# Tuning a minibinder against a Knr4/Smi1-like protein

Our target is a Knr4/Smi1-like domain-containing protein from *Clostridium estertheticum*.

Target sequence: MDESTKKYLTKINLNSSTTREVLQRTEQGLNIEFPLDYRLFIEEFNGAEGEIGPNSYVVFWSLIDIIELNEACGVNEFAPGLVLIGSDGGAAYAFDNRDDSKAIVEVPFIGMELDEVKTCANTFLEFLEFLYKL

Starting minibinder: MSELSEALSKLMRISRKLKKVVDELEEIEEREGSEEVAEIIDNLNEILEGILDGINDLISMIIEANR

Predicted complex (target, then binder):
């Protein structure tokens, strides 16, 4: 995992690592190339849950959960081009796979659609900073 | 997992229908302009938002149970 991201993860609960094979299968199944900073995080910890900063609680799902929950939430039907990776309990966080930037966005579960997307950050590190500053 | 997918997908569809109802009531409010109509629609939408909050809680519980 990138050292600059570690400072935001001091109060978060981390899972056990996964394998590059599971990661590659997940990327193939979701038709996405995850950005490097997120790939290093998710390969090492395979998800996380906890506080980032004084006001934010986040769940980053495991790779298996990402596959299952993107399917279960009907993301390809309701918000095509997003890949959900976690939640704050009220809304989902996703990569916007509609363009090459892979911005991290927020989208509601309730009435999920592309018109409801709000851009949070352009990288995973910036996203952790975004959550920290809320 | 197929039972989780069916429940979650159904809740997502229900929430979408209810959001559409809220939107249509807001359109009526905007077009009619009556203060009395607006007050009734505001009350209806407050109830609908409470139901939507409950559905969101249920979605969150189902997702959490899958972890």
């Amino acid at each position: 995992m990138d050292e600059s991201t570690k400072k935001y993860l001091t109060k978060i609960n981390l899972n056990s690592s996964t394998t590059r094979e599971v990661l590659q299968r997940t990327e193939q199944g979701l038709n996405i190339e995850f950005p490097l900073d997120y790939r290093l995080f998710i390969e090492e910890f395979n998800g996380a849950e906890g506080e980032i900063g004084p006001n934010s609680y986040v769940v980053f799902w495991s790779l298996i959960d990402i596959i299952e929950l993107n399917e279960a939430c009907g993301v390809n039907e309701f918000a095509p081009g997003l890949v959900l990776i976690g939640s704050d309990g009220g809304a989902a966080y996703a990569f916007d796979n509609r363009d090459d930037s892979k911005a991290i966005v927020e989208v509601p579960f309730i009435g999920m659609e592309l018109d409801e997307v709000k851009t949070c950050a352009n990288t995973f590190l910036e996203f952790l900073e975004f959550l920290y500053k809320l | 997992m197929s039972e989780l997918s069916e429940a979650l997908s159904k809740l997502m569809r229900i929430s979408r229908k209810l959001k559409k109802v809220v939107d249509e009531l807001e359109e009526i409010e905007e077009r009619e302009g009556s203060e009395e109509v607006a007050e009734i629609i505001d009350n209806l939408n407050e109830i609908l938002e409470g139901i939507l909050d409950g559905i969101n809680d249920l979605i969150s519980m189902i997702i959490e149970a899958n972890r």

Every structure and outcome here is a computer prediction, and none comes from an experiment.

## Design 1: p.Leu8Pro

We begin with p.Leu8Pro, and computed binding goes down sharply. Leu8, in the binder's first helix, rests against the target's Ala72 and Cys73. With proline there, the binder has no reliable predicted placement. Proline lacks the backbone hydrogen a helix needs and reaches less far than leucine, so it may disturb both helix and packing. We keep the starting design.

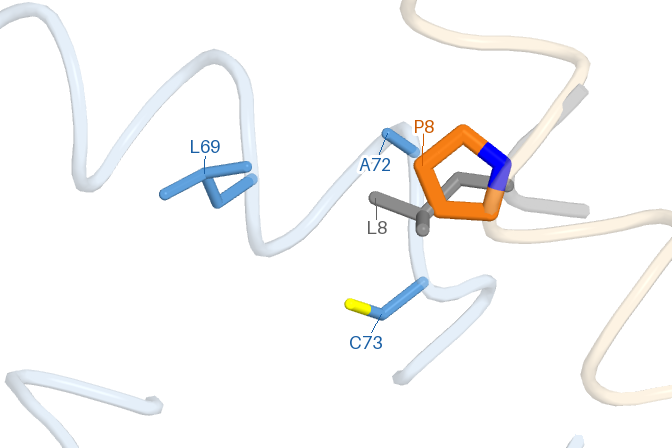
The p.Leu8Pro variant laid onto the earlier pose near target Leu69, Ala72 and Cys73, with the old side chain gray, the new one orange and target residues blue. The close-ups each come from a single predicted structure, whose polar contacts are dashed; the description keeps to bonds found in a majority of the models.

## Design 2: p.Glu30Asp

With p.Glu30Asp, computed binding stays about the same. Neither the glutamate nor the aspartate, farther along the first helix, has a lasting contact with the target. We have shortened a side chain away from the interface and preserved its charge, which probably explains the indifference. The mutation is not kept.

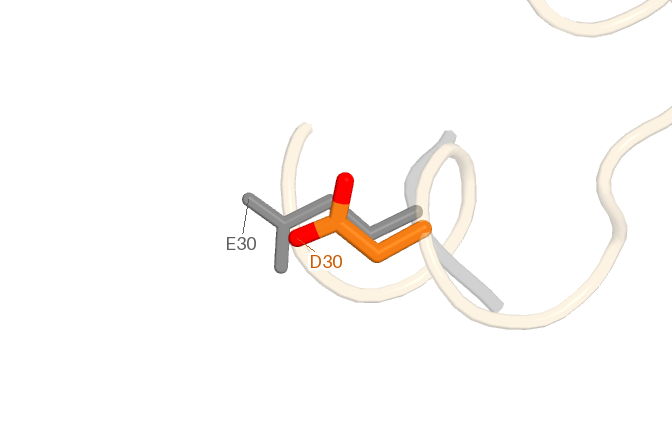
The p.Glu30Asp mutation, with no target residue near enough to draw.

## Design 3: p.Arg13Glu

Now we reverse a charge with p.Arg13Glu, and computed binding hardly moves. The binder's Arg13 forms a salt bridge with target Glu77 and leans on Phe78, and glutamate does neither. Other contacts shuffle: binder Ser5 gains a hydrogen bond to target Glu68, for example, while binder Ser15 loses one to the backbone of Gly111. Either these changes compensate or the salt bridge is worth little, as is common where water competes for the charges. Arg13 stays.

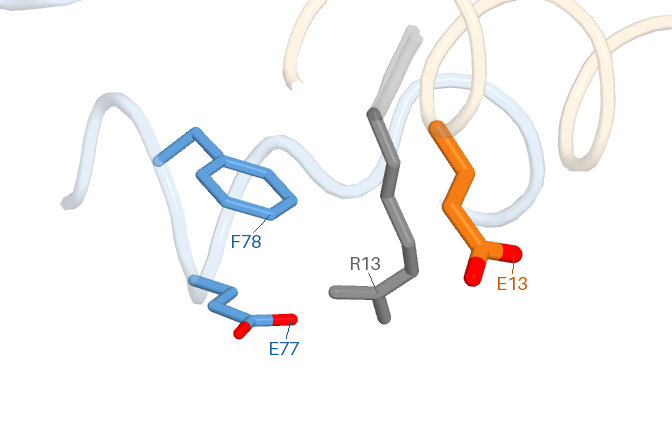
The p.Arg13Glu mutation beside target Glu77 and Phe78.

## Design 4: p.Ser15Lys

The mutation p.Ser15Lys sends computed binding down steeply. Ser15, in the first helix, nestles against target Ile110 and hydrogen-bonds to the backbone of Gly111. The lysine variant yields no trustworthy complex. Serine is small enough to approach a loop's backbone closely, and my inference is that a long, charged side chain cannot fit the same space. We keep serine.

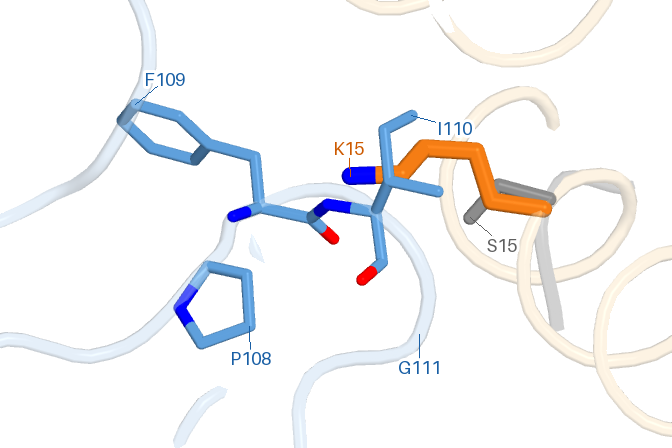
The p.Ser15Lys variant laid onto the earlier pose, with target Pro108, Phe109, Ile110 and Gly111.

## Design 5: p.Arg13Lys + p.Leu52Ile

Next comes p.Arg13Lys + p.Leu52Ile, and computed binding goes a long way down. Originally Arg13 pairs with target Glu77, and Leu52, in the second helix, presses on target Ile110. After these seemingly mild swaps, the prediction cannot settle on a pose.

Since position 13 tolerates even a charge reversal, I suspect position 52. Isoleucine branches right beside the backbone and may fit poorly where leucine fits well. Neither mutation is tested alone, however, and we take neither forward.

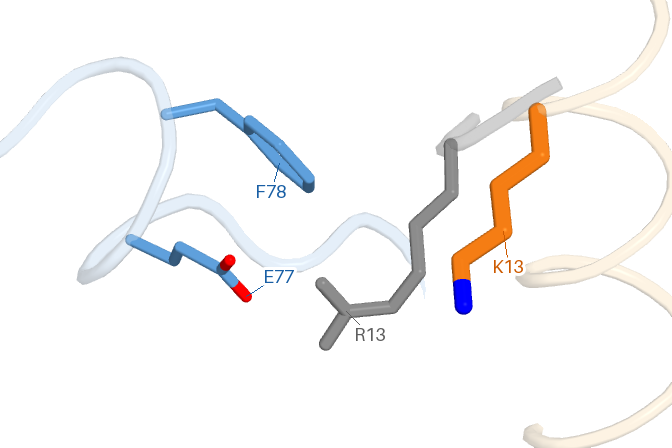
The p.Arg13Lys mutation near target Glu77 and Phe78.

## Design 6: p.Leu8Met + p.Met12Phe

For p.Leu8Met + p.Met12Phe, computed binding again goes down heavily. Leu8 covers target Ala72 and Cys73, while Met12, a helical turn away, reaches among Cys73, Phe78, Phe109 and Met112. The variant has no convincing position on the target. Both replacements are hydrophobic, so shape is the likely trouble: flexible methionine can thread into a space that a rigid ring may not fit. We cannot divide the blame, and both are dropped.

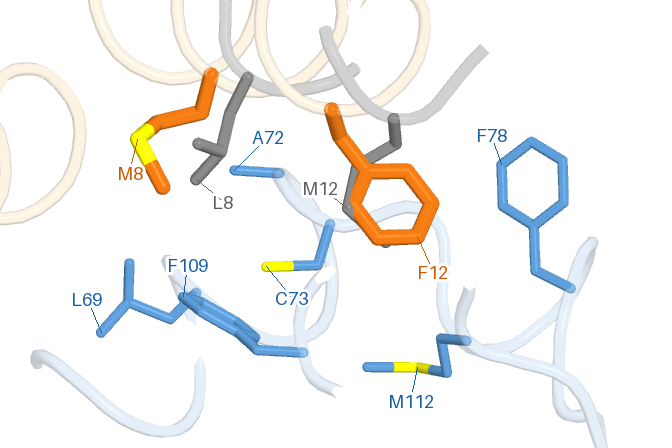
The p.Leu8Met + p.Met12Phe mutations with target Leu69, Ala72, Cys73, Phe78, Phe109 and Met112.

## Design 7: p.Val37Ile

Computed binding is essentially unchanged by p.Val37Ile. This position in the binder's second helix makes no persistent target contact with either residue, and the extra carbon seems easily accommodated. The starting sequence is still the best design so far.

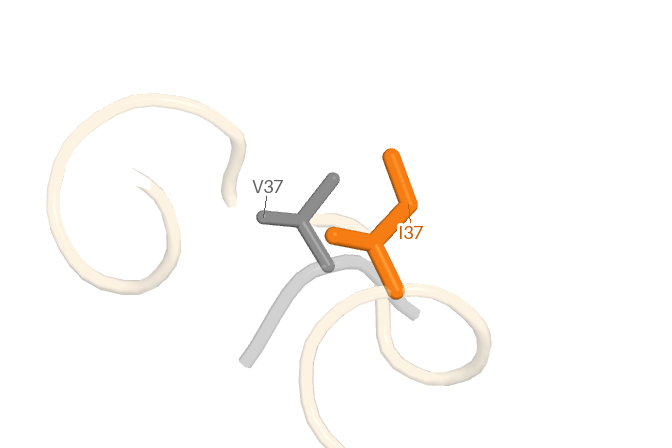
The p.Val37Ile mutation, with no target residue within drawing range.

## Design 8: p.Arg16His

When we make p.Arg16His, computed binding goes up. Arg16, in the first helix, lies against target Phe78 and hydrogen-bonds to the backbone of Met112. Histidine preserves both interactions and also packs against Gly111 and Met112. A compact ring that can hydrogen-bond plausibly suits this meeting of aromatic side chain and exposed backbone better than a long, mobile arginine. This becomes the best design so far, and we build on it.

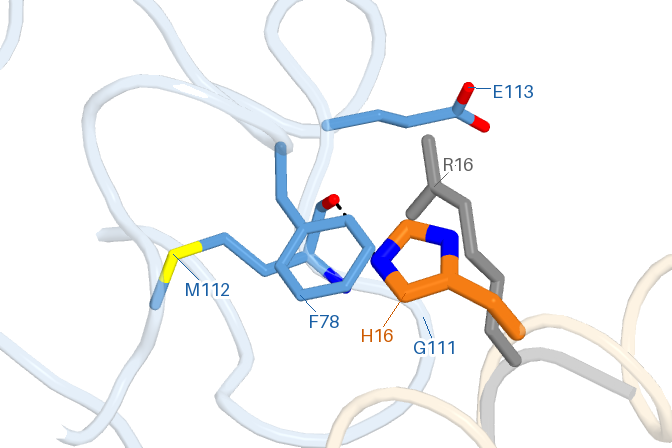
The p.Arg16His mutation among target Phe78, Gly111, Met112 and Glu113.

## Design 9: p.Leu8Pro

We try p.Leu8Pro with His16 in place, and computed binding goes down. This time there is a pose to inspect, in which proline touches target Ala72 and Cys73, just as leucine does. Binder Met12, however, loses target Phe109, although Lys19 picks up Ile110. Proline may be distorting the helix enough to unsettle Met12, so touching the same partners need not mean fitting equally well. Leu8 remains.

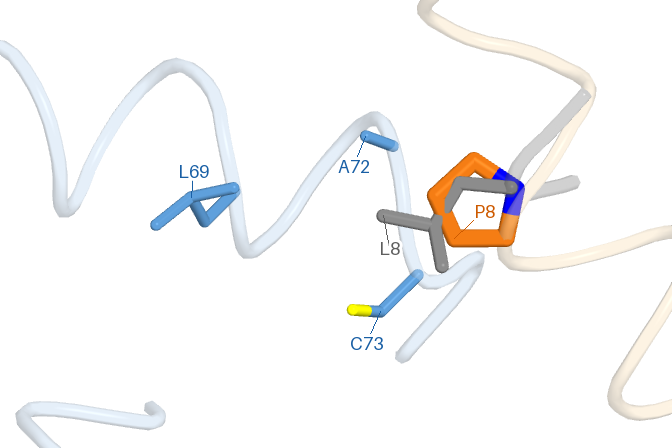
The p.Leu8Pro mutation facing target Leu69, Ala72 and Cys73.

## Design 10: p.Met12Glu + p.Glu64Gln

With p.Met12Glu + p.Glu64Gln, computed binding goes down drastically. Met12 sits among the target's Cys73, Phe78, Phe109 and Met112, and the binder's Glu64, in the second helix, lies near the like charge of target Glu49. No dependable pose emerges for the pair.

Glutamine should ease that repulsion, whereas glutamate at 12 would put a charge in greasy surroundings. Position 12 is thus the likelier culprit, though this design does not isolate it. Both mutations are discarded.

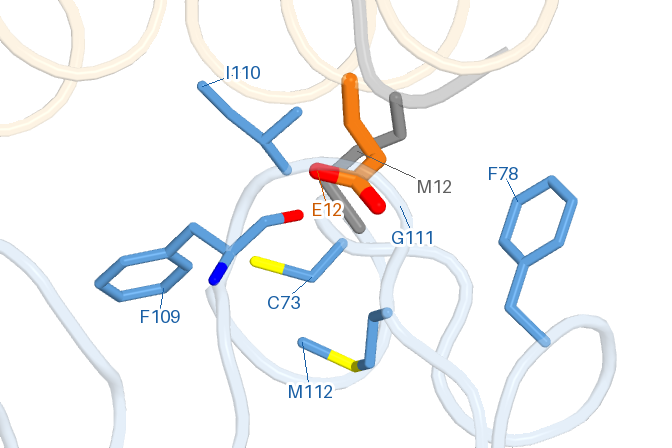
The p.Met12Glu mutation with target Cys73, Phe78, Phe109, Ile110, Gly111 and Met112.

## Design 11: p.Val37Ala + p.Ile40Ala

The pair p.Val37Ala + p.Ile40Ala takes computed binding up. Neither of these second-helix positions has a stable target contact, before or after. Elsewhere, binder Ile55 gains target Ile110, while Ser15 gives up both Ile110 and its hydrogen bond to Gly111.

Those contacts do not really explain the gain. Alanine favors helices, and smaller side chains might let the binder's helices settle differently, but that is conjecture. We carry both mutations forward with His16.

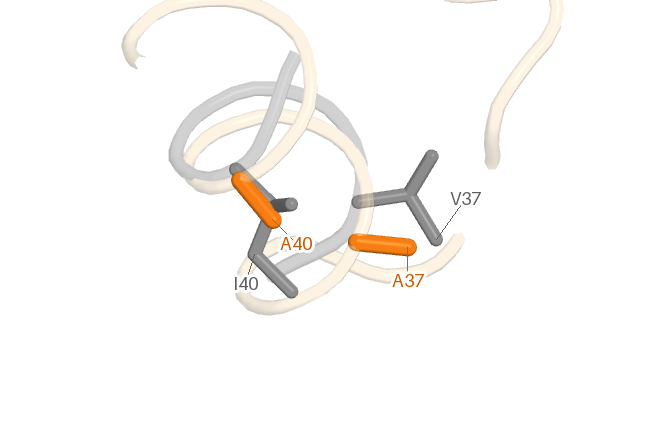
The p.Val37Ala + p.Ile40Ala mutations, with the old binder laid onto the new pose and no target residue close enough to show.

## Design 12: p.Arg13Ser

Trying p.Arg13Ser leaves computed binding about level. The salt bridge to target Glu77 disappears, and serine only grazes Phe78. Meanwhile, binder Ser9 gains a backbone-to-backbone hydrogen bond with target Ala72. As with glutamate, the salt bridge appears dispensable. With nothing gained overall, we retain arginine.

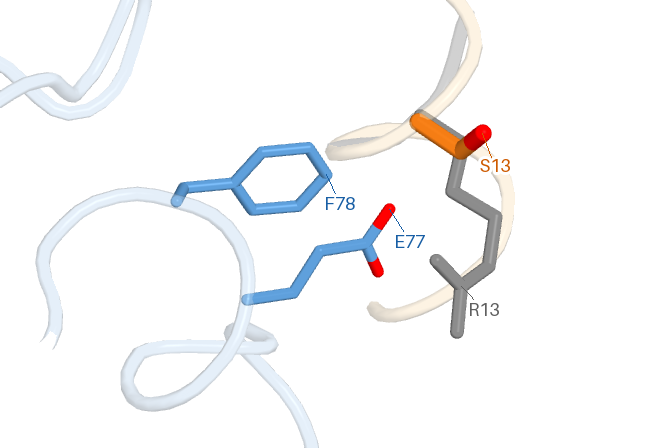
The p.Arg13Ser mutation next to target Glu77 and Phe78.

## Design 13: p.Met1Asp

At the binder's very beginning we make p.Met1Asp, and computed binding goes up. Met1 touches target Glu68 in the starting design, but by now it has no regular partner, and neither does aspartate.

The contact changes lie elsewhere. Binder Ser9 gains the backbone hydrogen bond to target Ala72, Leu48 reaches Ile110, and Leu52 reaches Phe109. In exchange, Leu8 loses Cys73, Met12 loses Phe109, and Ile55 loses Ile110. Aspartate often stabilizes the start of a helix and could be doing so here, though the contacts alone leave the gain unexplained. Asp1 joins the best design so far.

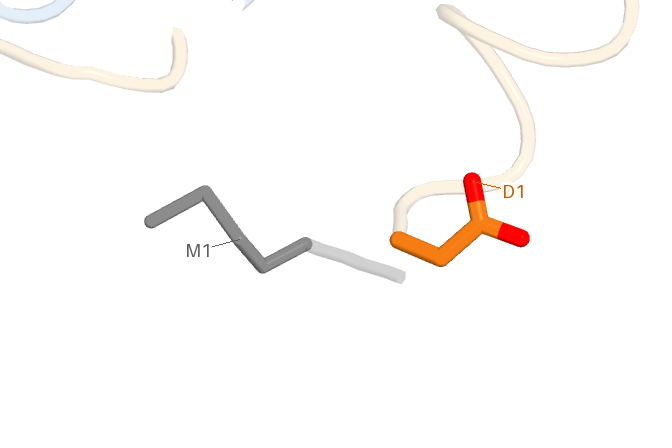
The p.Met1Asp mutation, with the old binder laid onto the new pose and no target residue near enough to appear.

## Design 14: p.Leu8Val + p.Asn66Trp

Computed binding goes down substantially with p.Leu8Val + p.Asn66Trp. Leu8 now contacts target Ala72, and valine touches Cys73 as well. Asn66, at the end of the second helix, hydrogen-bonds to target Asp65 and Glu68. Tryptophan keeps the bond to Glu68 and spreads over Glu68, Leu69 and Ala72, but loses Asp65.

Binder Met12 and Ser15 recover earlier contacts, yet Ser5 loses its hydrogen bond to target Glu68, Lys19 leaves Ile110, and Lys20 loses a salt bridge with Glu113. The bulky ring may shift the binder, or valine may weaken its helix. We keep neither.

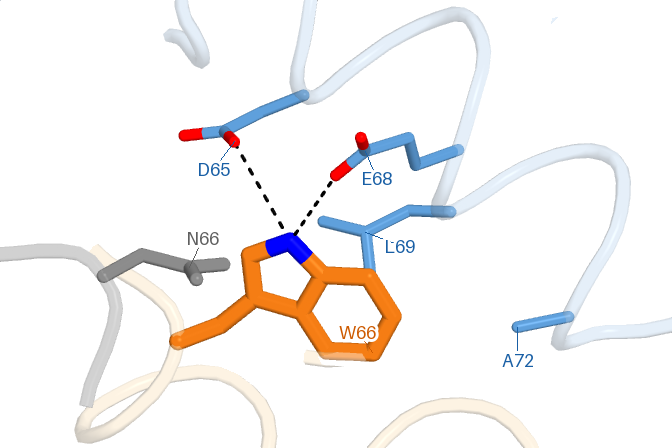
The p.Asn66Trp mutation by target Asp65, Glu68, Leu69 and Ala72, with the old binder laid onto the new pose.

## Design 15: p.Ile55Val + p.Ile62Leu

Under p.Ile55Val + p.Ile62Leu, computed binding goes far down. In the second helix, Ile55 rests on target Phe109, and Ile62 on Glu68 and Leu69. Valine at 55 meets Ile110 instead, and leucine at 62 has no consistent contact.

Although binder Leu8, Met12 and Asn56 gain interactions, Ser5 and Ser9 lose their hydrogen bonds and Leu48 leaves target Ile110. The fit here seems sensitive to side-chain length or branching, though we cannot say which mutation matters more. Both isoleucines stay.

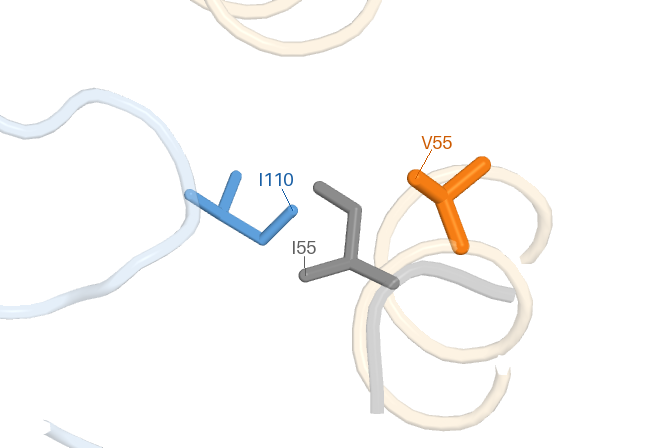
The p.Ile55Val mutation beside target Ile110, with the old binder laid onto the new pose.

## Design 16: p.Leu8Gly + p.Ile55Tyr

Here we have p.Leu8Gly + p.Ile55Tyr, and computed binding goes down. Where Leu8 packs against target Ala72, glycine scarcely brushes it. Tyrosine keeps Ile55's contact with target Phe109, adds packing on Cys73, and hydrogen-bonds to the backbones of Ala72 and Cys73.

Binder Ser5 trades its hydrogen bond to Glu68 for contact with Ala72, and Met12 and His16 gain some packing. Glycine's poor helix-forming tendency and missing side chain may outweigh all this, but tyrosine could carry a cost too. The pair is set aside.

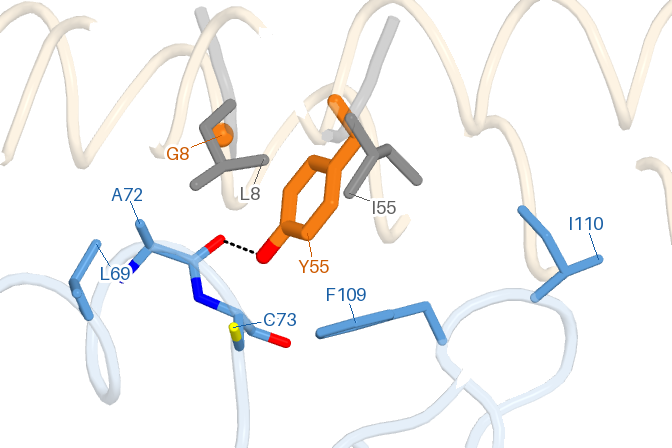
The p.Leu8Gly + p.Ile55Tyr mutations with target Leu69, Ala72, Cys73, Phe109 and Ile110.

## Design 17: p.Arg13Trp

With p.Arg13Trp, computed binding holds roughly steady. Arginine's salt bridge to target Glu77 gives way to a ring lying on Glu77 and Phe78. Acidic, small and aromatic replacements have each proved neutral, suggesting that this position has room to spare and contributes little. We leave it as arginine.

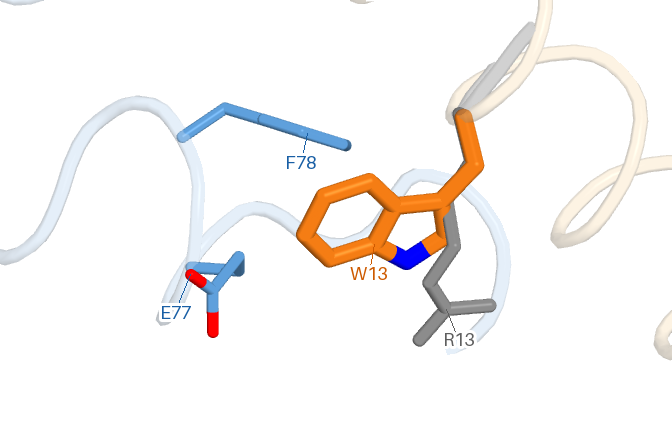
The p.Arg13Trp mutation against target Glu77 and Phe78.

## The best design overall

The best is design 13, carrying p.Met1Asp + p.Arg16His + p.Val37Ala + p.Ile40Ala. Its computed binding is far above that of the starting design, and its interface is predicted with confidence.

Final sequence: DSELSEALSKLMRISHKLKKVVDELEEIEEREGSEEAAEAIDNLNEILEGILDGINDLISMIIEANR

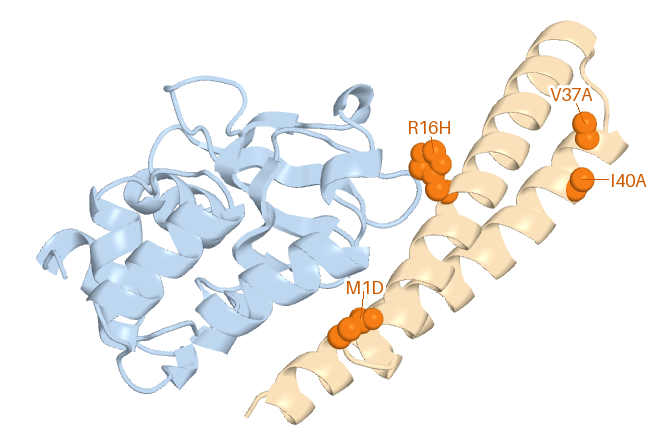
The whole final complex, with the target pale blue, the binder pale orange and the side chains that differ from the start as orange spheres.

## What this target wants from a binder

The predictions favor two helices presenting closely fitted hydrophobic side chains. On the first, binder Leu8 meets target Ala72, and Met12 meets Cys73 and Met112. On the second, Leu48, Leu52, Ile55 and Ile59 cover the target's Phe109 and Ile110, while Ile59 and Ile62 reach Leu69. At 16, a compact histidine against target Phe78 is preferred to arginine.

Polar contacts surround this packing: binder Ser5 with target Glu68, Ser9 with the Ala72 backbone, Lys20 with Glu113, Asn56 with the Gly89 backbone, and Asn66 with Asp65 and Glu68. Their individual worth is untested, and position 13 shows that a salt bridge can be expendable. Away from the interface, the predictions favor aspartate at 1 and alanines at 37 and 40 together.

They argue against proline at 8 and lysine at 15, where a small residue seems safer. With less certainty, because the mutations come in pairs, they also discourage a charge or rigid ring at 12, tryptophan at 66, and even modest reshaping of the hydrophobic side chains at 8, 52, 55 and 62.